Researcher: The target is ribosome-binding factor A from Candidatus Falkowbacteria, possibly just one domain: MSLRTEQFSKLLKRELGEYFLKEIEFPNGCFATITRINVAPDLKYGEVWLSILPEKFVPVALKTISKRIHGFEKKFFKKSSSKFIPKLIFKLDTGESEAEEVERLIAQIQDESNSIK

The starting binder is a nanobody, numbered sequentially rather than by an antibody scheme: EVQLVESGGGTVQPGGSLRLSCEVSGTNSRIIMIGWDRQAPGKQRELVATIYGDTLPLYADSVKGRFAISRDKDKNTVYLEMNNLKPEDTAVYYCDVLLWSPRRGEGFDSWGQGTQVTVSS

Folding the sequences together gives this model.
């Protein structure tokens, strides 16, 4: 939609990406990256697209993210002196997401995300 | 409702400096992001610099090290210090704001009419 939401998406991608690098220890051989973030024009939602490779690491990487995502929002609010972030909705950019465990882990990440009202 | 008053544009020679300012008024909505975009003739509108919240900036690569954005916390005002200006910085500069309306429970944006910056030898 707007240039503003693209800029917000870019800023969130930068900040969450830095958080992944600095604060999250993924297993050796696991490459978890944010491929894109799409913030909705009304700012209610932000889609976070993840690429996790090799595919065998998807469940453990999602579990690791789930344990740490609340820390991102806390750090981000402190760094920006703001209490606003859209509700984050995590999605896999590739691969199979039909496994019951993968679906549960994605839902857990979204439950751990602390949206501002 | 939301009003954005831009100032500080003008014509300068290469290597010169300008300071843009933008004051936001007429709203109780929360400012989420405020900053500057620009559009040169025949080009797409592009980011220059913006601040999320009070302190967290984002700059276009082409202006890093030359431009500095700042926000006055006591006023709804944002400033852009533009140094070492180049002919490719010639554009209309727009103050843009992203707001959250607690009453409507949704975000929206607004922007000013723009101010011309011309860098010519």
């Amino acid at each position: 939609m707007s240039l503003r939401t693209e800029q917000f998406s870019k800023l969130l991608k930068r900040e969450l990406g830095e958080y992944f690098l600095k604060e999250i220890e993924f297993p050796n051989g696991c490459f978890a990256t944010i491929t894109r973030i799409n913030v909705a024009p009304d700012l209610k939602y932000g889609e976070v697209w993840l690429s996790i490779l090799p595919e065998k690491f998807v469940p453990v990487a999602l579990k690791t993210i789930s344990k740490r995502i609340h820390g991102f929002e806390k750090k981000f609010f402190k760094k920006s002196s703001s209490k606003f972030i859209p509700k984050l909705i995590f999605k896999l950019d590739t691969g199979e997401s039909e496994a019951e465990e993968v679906e549960r882990l994605i839902a857990q990440i979204q439950d751990e995300s602390n949206s501002i009202k | 409702e939301v009003q954005l008053v831009e100032s500080g544009g003008g014509t300068v020679q290469p290597g010169g400096s300008l300071r843009l300012s933008c004051e936001v008024s007429g709203t109780n909505s929360r400012i989420i992001m405020i900053g500057w975009d620009r559009q040169a003739p025949g080009k797409q509108r592009e980011l220059v610099a913006t601040i999320y919240g009070d302190t967290l900036p984002l700059y276009a690569d082409s202006v890093k090290g030359r431009f500095a954005i700042s926000r006055d916390k006591d006023k709804n005002t944002v400033y852009l210090e533009m140094n070492n200006l180049k002919p490719e910085d010639t554009a209309v500069y727009y103050c843009d704001v992203l707001l959250w309306s607690p009453r409507r429970g949704e975000g929206f944006d607004s922007w000013g009419q723009g101010t011309q910056v011309t860098v010519s030898s």

How does it sit?

Modeller: Its CDR2 covers a largely hydrophobic target patch around Phe8, Leu11 and Phe76. CDR1 reaches target Phe8 and Phe84, CDR3 lies along the target loop containing Asp42 and Leu43, and binder Asp37 and Asp96 form salt bridges with target Arg4. Every structure and outcome here comes from computational prediction, not from measurement.

Researcher: Take the binder swaps p.Met33Trp and p.Tyr52Met. In CDR1, Met33 touches target Gln7 and Phe8; in CDR2, Tyr52 fills the hydrophobic patch and hydrogen-bonds to target Ser82 and the Phe84 backbone.

Modeller: Predicted affinity is far lower, and no reliable pose emerges. Losing the ring at 52 or crowding position 33 could each be responsible.

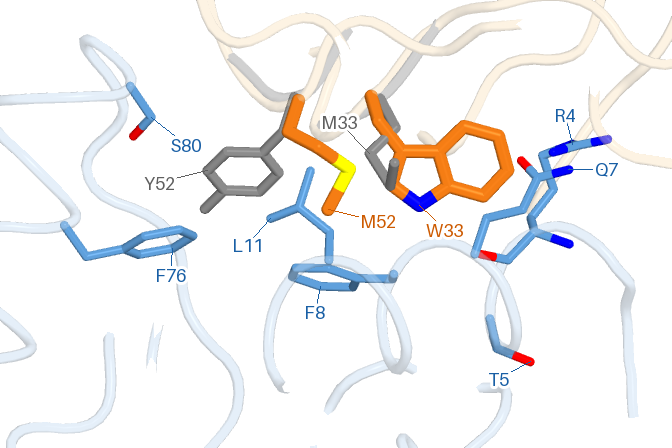
Binder p.Tyr52Met and p.Met33Trp overlaid on the earlier pose near target Phe8 and Leu11, with old side chains gray, new ones orange and target residues blue. Here and below, any dashes link polar atoms that lie close in one sampled model; only those that persist from model to model count as bonds in the text.

Researcher: What about p.Thr50Arg, p.Asp96Leu, p.Leu98Ile and p.Gly105Ser? Thr50 in CDR2 grazes target Gln7. In CDR3, Asp96 pairs with target Arg4, Leu98 meets target Phe8 and Leu43, and Gly105 skims target Lys44.

Modeller: This candidate ranks far worse and cannot be placed with confidence. Removing Arg4's polar partner while adding positive charge nearby may be costly.

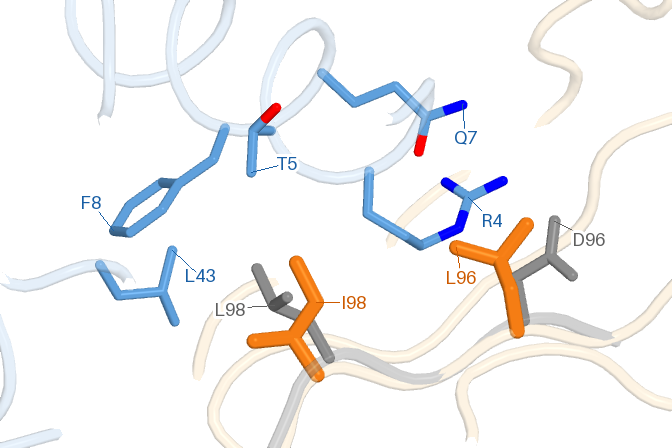
Binder p.Leu98Ile and p.Asp96Leu overlaid on the earlier pose near target Arg4, Phe8 and Leu43.

Researcher: And p.Gly105Tyr with p.Glu106Lys? Gly105 skims target Lys44, while Glu106 sits near the like-charged target Asp42.

Modeller: The pair is predicted to strengthen binding and becomes the running best. Both new residues touch the target only lightly, so relief of charge repulsion is a plausible explanation.

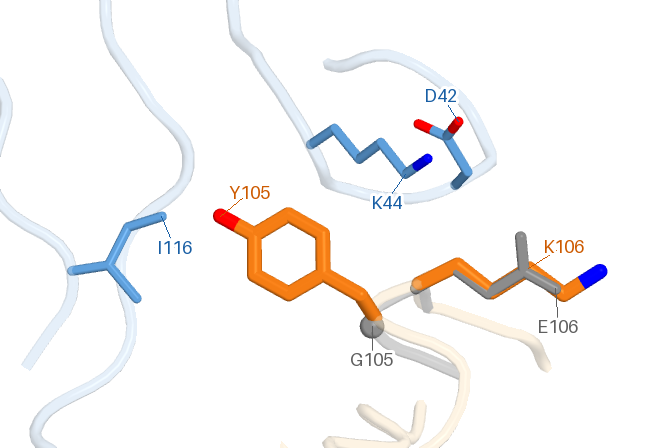
Binder p.Glu106Lys and p.Gly105Tyr near target Asp42 and Lys44.

Researcher: Building on that, p.Pro57Arg and p.Tyr105Trp? The backbone of CDR2's Pro57 hydrogen-bonds to target Arg14; Tyr105 brushes target Lys44.

Modeller: Predicted affinity is lower. The backbone bond survives and Trp105 reaches target Ile116, but binder Leu58 loses target Leu11. Proline may help hold CDR2 in shape.

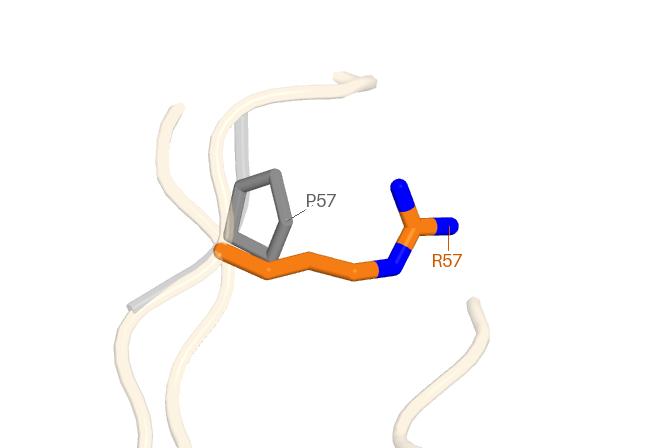
Binder p.Pro57Arg, with no target residue close enough to draw.

Researcher: How do p.Asp54Asn and p.Leu58Phe fare in CDR2? Asp54 bonds backbone to backbone with target Ser80 and touches Ser81; Leu58 lies against target Gln7, Lys10 and Leu11.

Modeller: They rank worse. Asn54 adds a bond to the target's Ser81 backbone, but Phe58 trades target Gln7 for Arg14, and binder Tyr52 loses its bond to target Ser82. The rigid ring may fit less well.

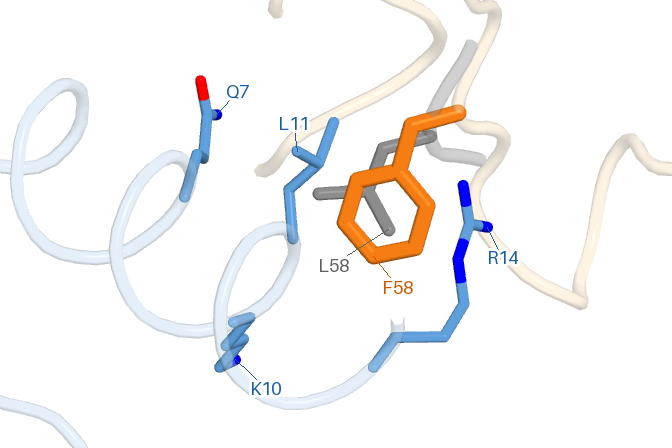
Binder p.Leu58Phe beside target Gln7, Lys10, Leu11 and Arg14.

Researcher: Consider p.Thr50Ser and p.Tyr105Trp. The old residues lightly touch target Gln7 and Lys44, respectively.

Modeller: That is predicted to weaken binding. Ser50 meets target Arg4 and Trp105 stays peripheral. Binder Asp37 loses its hydrogen bond to target Gln7, which may outweigh the new contacts.

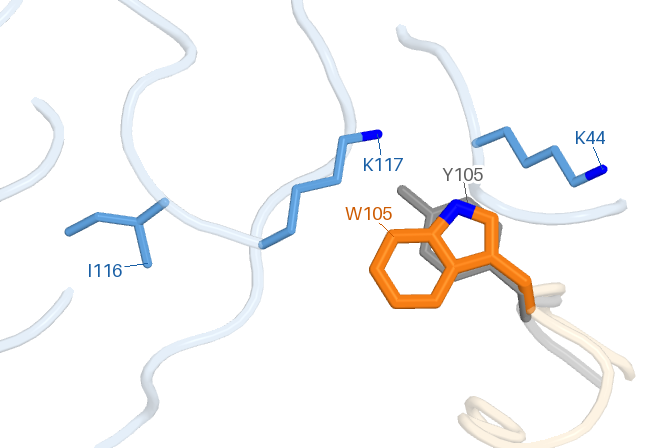
Binder p.Tyr105Trp near target Lys44 and Ile116.

Researcher: What of p.Tyr52Phe, p.Leu56Gln, p.Asp96Leu and p.Gly107Asp? Tyr52 and its CDR2 neighbour Leu56 share target Leu11 and Phe76, Asp96 pairs with target Arg4, and CDR3's Gly107 bonds to the target's Asp42 backbone.

Modeller: Predicted affinity is much lower, with no dependable pose. A polar group on the hydrophobic patch, a greasy one beside Arg4 and an acid near Asp42 are all suspects.

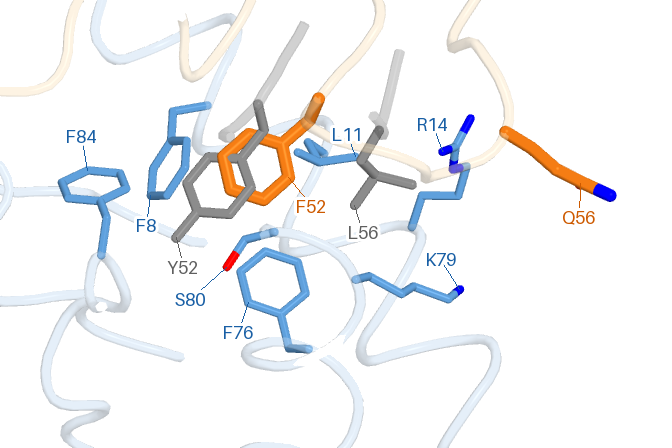
Binder p.Tyr52Phe and p.Leu56Gln near target Phe8, Leu11 and Phe76.

Researcher: And p.Asp54Thr with p.Trp100Leu? Asp54 contacts target Ser80 and Ser81; Trp100 in CDR3 rests on target Leu43 and Phe84.

Modeller: This ranks better, and both swaps enter the running best. Thr54 keeps the Ser80 backbone bond and Leu100 keeps Phe84, while binder Tyr52 loses its bond to target Ser82. Contacts thin out, so they don't explain the gain.

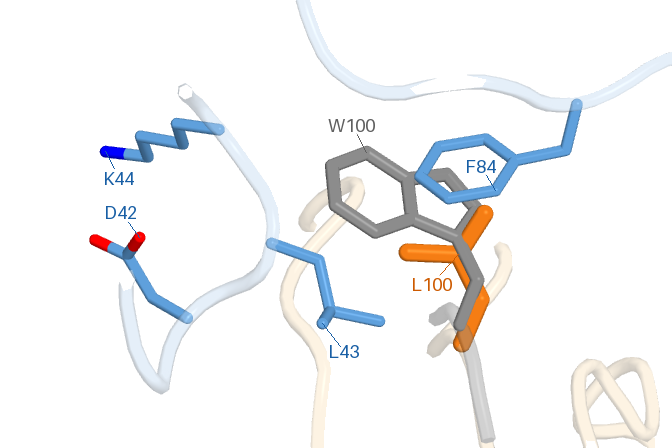
Binder p.Trp100Leu near target Leu43 and Phe84.

Researcher: From there, p.Tyr52Gln and p.Val97Gln? Tyr52 still fills the hydrophobic patch; Val97 in CDR3 just reaches target Arg4.

Modeller: The pair is predicted to be strongly deleterious, leaving the pose uncertain. Glutamine probably covers the patch poorly, though losing Val97 could also unsettle the nanobody.

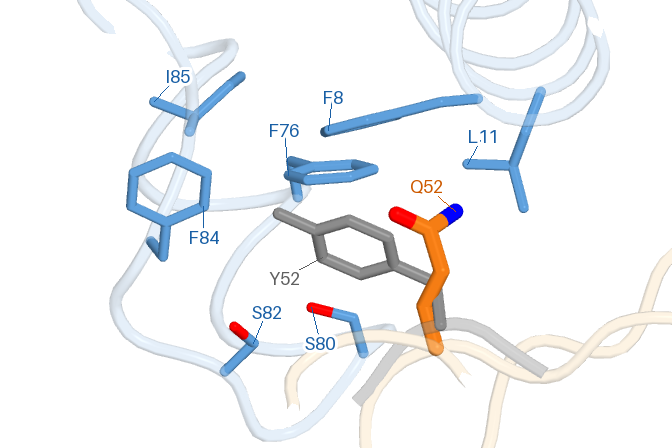
Binder p.Tyr52Gln overlaid on the earlier pose near target Phe8, Leu11 and Phe76.

Researcher: Suppose p.Tyr52Arg comes with p.Tyr105His. Tyr52 lies on target Phe8, Leu11 and Phe76, and Tyr105 now grazes target Asp42.

Modeller: It ranks far worse, without a trustworthy pose. Burying a charge among hydrophobic residues seems likelier to matter than changing a peripheral contact.

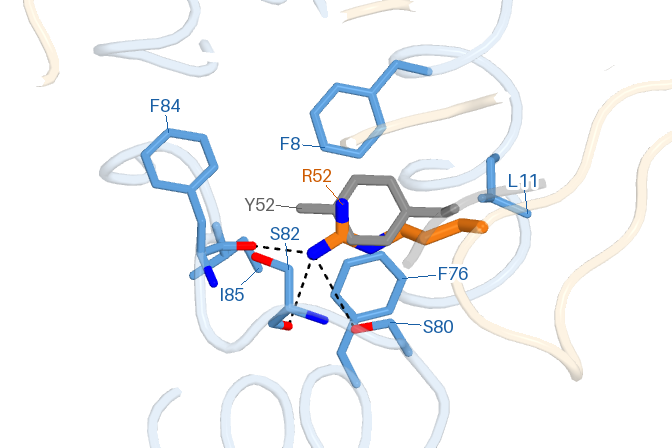
Binder p.Tyr52Arg near target Phe8, Leu11 and Phe76.

Researcher: And p.Tyr52Arg with p.Leu58Phe? The old residues both touch target Leu11, with Leu58 also covering target Gln7 and Lys10.

Modeller: Again predicted affinity is far lower and the placement unresolved. Arg52 is the common factor, although Phe58 has also appeared in a weaker-ranked candidate.

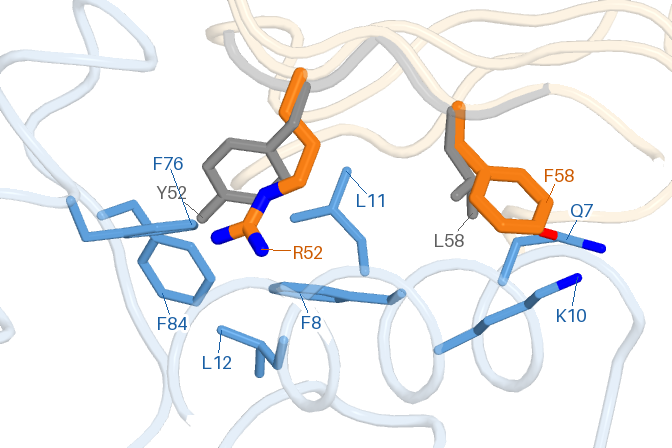
Binder p.Tyr52Arg and p.Leu58Phe overlaid on the earlier pose near target Phe8, Lys10 and Leu11.

Researcher: How about p.Thr54Val, p.Pro57Ala, p.Leu99Asn and p.Asp109Glu? Thr54 and Pro57 bond through their backbones to target Ser80 and Arg14. In CDR3, Leu99 brushes target Leu43 and Asp109 meets target Arg4.

Modeller: They are predicted to weaken binding greatly. Both backbone bonds persist and Glu109 bonds to target Ser2, but Asn99 makes no lasting contact and binder Thr55 loses its bond to the target's Ser80 backbone. These modest changes hardly explain so large a drop.

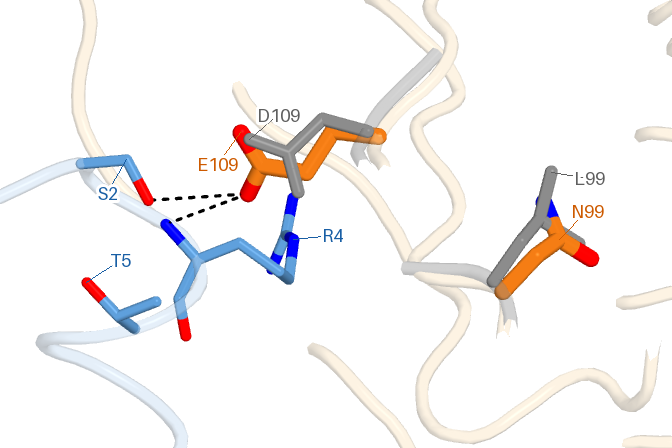
Binder p.Asp109Glu and p.Leu99Asn with target Ser2, Arg4 and Thr5.

Researcher: Take p.Tyr52Phe, p.Leu58Met, p.Asp96Ser and p.Tyr105Gly. Tyr52 fills the patch and bonds to the target's Phe84 backbone, Leu58 covers target Gln7, Lys10 and Leu11, Asp96 pairs with target Arg4, and Tyr105 grazes target Asp42.

Modeller: Predicted affinity is higher, making this the running best. Phe52 stays on the patch without the hydroxyl's bond, Met58 keeps leucine's partners, Ser96 hydrogen-bonds to Arg4, and Gly105 remains peripheral. Binder Thr55 gains bonds to target Ser80 and Ser81, so CDR2 may seat better. No single swap earns the credit, but neither that hydroxyl nor that salt bridge appears essential.

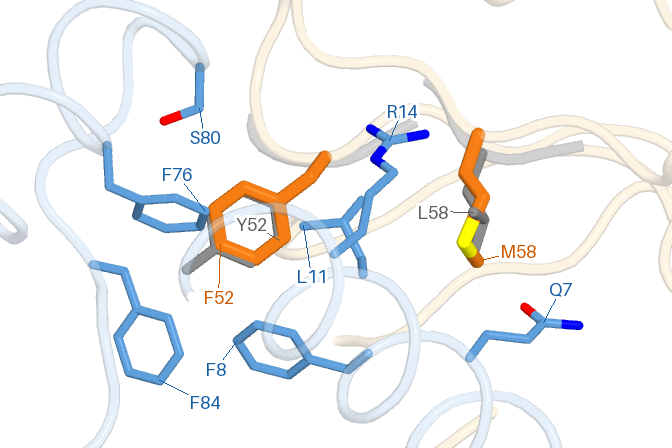
Binder p.Tyr52Phe and p.Leu58Met near target Gln7, Phe8, Leu11 and Phe76.

Researcher: On that design, p.Ile32Leu and p.Gly53Leu? Ile32 in CDR1 touches target Phe84; Gly53 in CDR2 skims target Ser80 and Ser82.

Modeller: The candidate ranks far worse and finds no convincing pose. Leucine may not fit where glycine lets CDR2 approach the target closely.

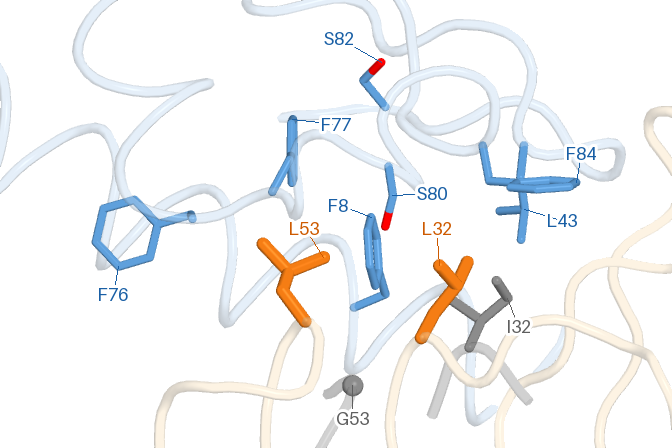
Binder p.Gly53Leu and p.Ile32Leu near target Ser80, Ser82 and Phe84.

Researcher: What if p.Ser96Asp and p.Lys106Glu restore the original acids? Ser96 hydrogen-bonds to target Arg4; Lys106 lightly touches target Asp42.

Modeller: That is predicted to be deleterious. The Arg4 salt bridge returns, but Glu106 sits near Asp42 again and binder Thr55 loses its bond to the target's Ser81 backbone. This fits a penalty for acid at 106, without isolating it.

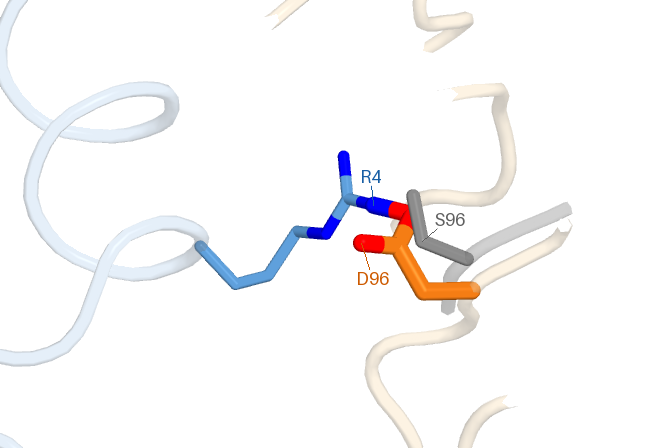
Binder p.Ser96Asp beside target Arg4.

Researcher: And p.Arg30Tyr with p.Leu56Lys? Arg30 in CDR1 rests on target Phe84; Leu56 contacts target Leu11, Glu15, Phe76, Lys79 and Ser80.

Modeller: Predicted affinity is much lower. Tyr30 has no stable partner, Lys56 makes only a backbone bond to target Arg14, and CDR2 loses bonds to target Lys79 and Ser80. Losing leucine's hydrophobic anchoring probably loosens the loop.

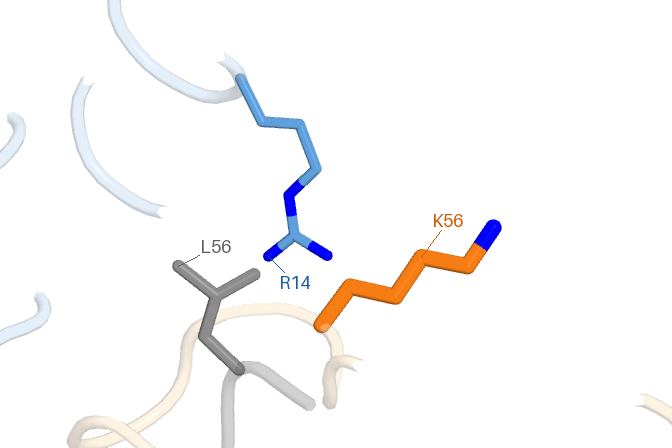
Binder p.Leu56Lys near target Arg14, with the old binder overlaid on the new pose.

Researcher: Consider p.Ile32Leu, p.Thr55Phe, p.Ser96Gly and p.Leu98Ser. Ile32 touches target Phe84, CDR2's Thr55 hydrogen-bonds along target Lys79 to Ser81, Ser96 bonds to target Arg4, and Leu98 meets target Arg4 and Leu43.

Modeller: Together they are predicted to weaken binding sharply, and no pose is credible. They remove two bonding hydroxyls and a hydrophobic contact, so the cost may be shared.

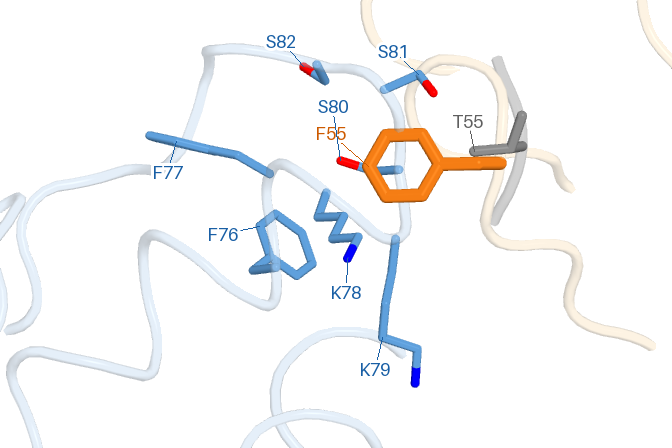
Binder p.Thr55Phe overlaid on the earlier pose near target Lys79, Ser80 and Ser81.

Researcher: What about p.Thr50Gln and p.Leu98Met? Thr50 grazes target Gln7; Leu98 lies against target Arg4 and Leu43.

Modeller: This ranks far worse. Met98 adds target Thr5 and Gln50 presses on target Gln7, but binder Met33, Asp37 and Met58 all lose Gln7. The longer side chain at 50 may displace it.

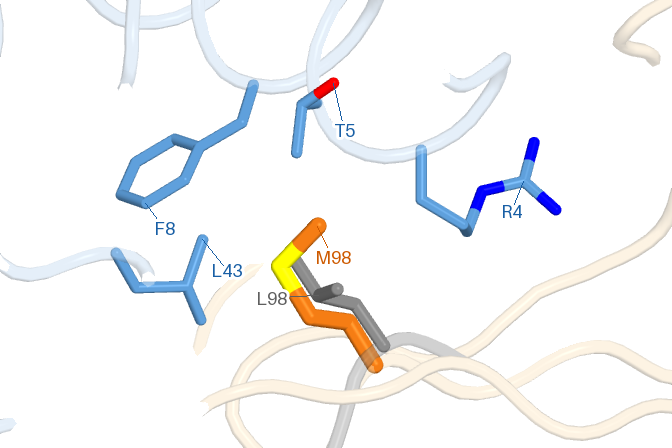
Binder p.Leu98Met near target Arg4, Thr5 and Leu43.

Researcher: Which design comes out on top?

Modeller: The one carrying p.Tyr52Phe, p.Asp54Thr, p.Leu58Met, p.Asp96Ser, p.Trp100Leu and p.Glu106Lys, with position 105 back to glycine. It ranks far better than the start, with a confidently predicted interface.

Its sequence is: EVQLVESGGGTVQPGGSLRLSCEVSGTNSRIIMIGWDRQAPGKQRELVATIFGTTLPMYADSVKGRFAISRDKDKNTVYLEMNNLKPEDTAVYYCSVLLLSPRRGKGFDSWGQGTQVTVSS

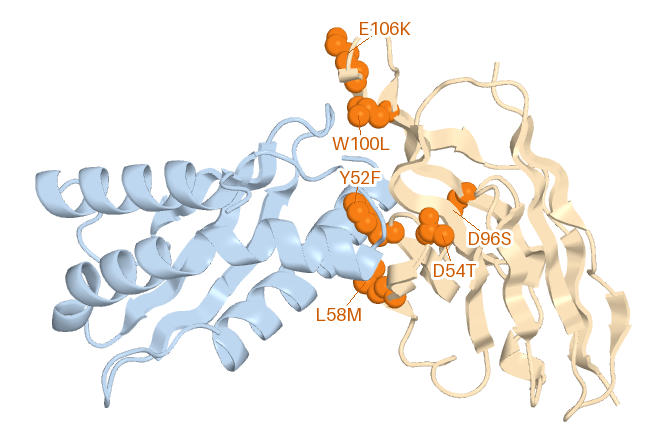
The whole final complex, with the target pale blue, the binder pale orange and side chains differing from the start as orange spheres.

Researcher: So what does this target want from a binder?

Modeller: The predictions favor an aromatic ring at binder position 52 and leucine at 56 over target Leu11 and Phe76, with the ring also covering target Phe8. Beside them, they favor a flexible hydrophobic side chain at 58, Pro57, a tiny Gly53, and Thr54 and Thr55 hydrogen-bonding around target Ser80.

Target Arg4 suits polar partners, here binder Asp37 and Ser96, and target Gln7 is best left bonded to that aspartate, with threonine at binder position 50. Binder Leu98 and Leu100 supply moderate hydrophobic cover for target Leu43 and Phe84.

The predictions argue against polar or charged side chains at binder positions 52 and 56, bulk at 50, 53 or 55, leucine at 96 and an acid at 106 near target Asp42. Since every candidate combines swaps, each preference remains an inference.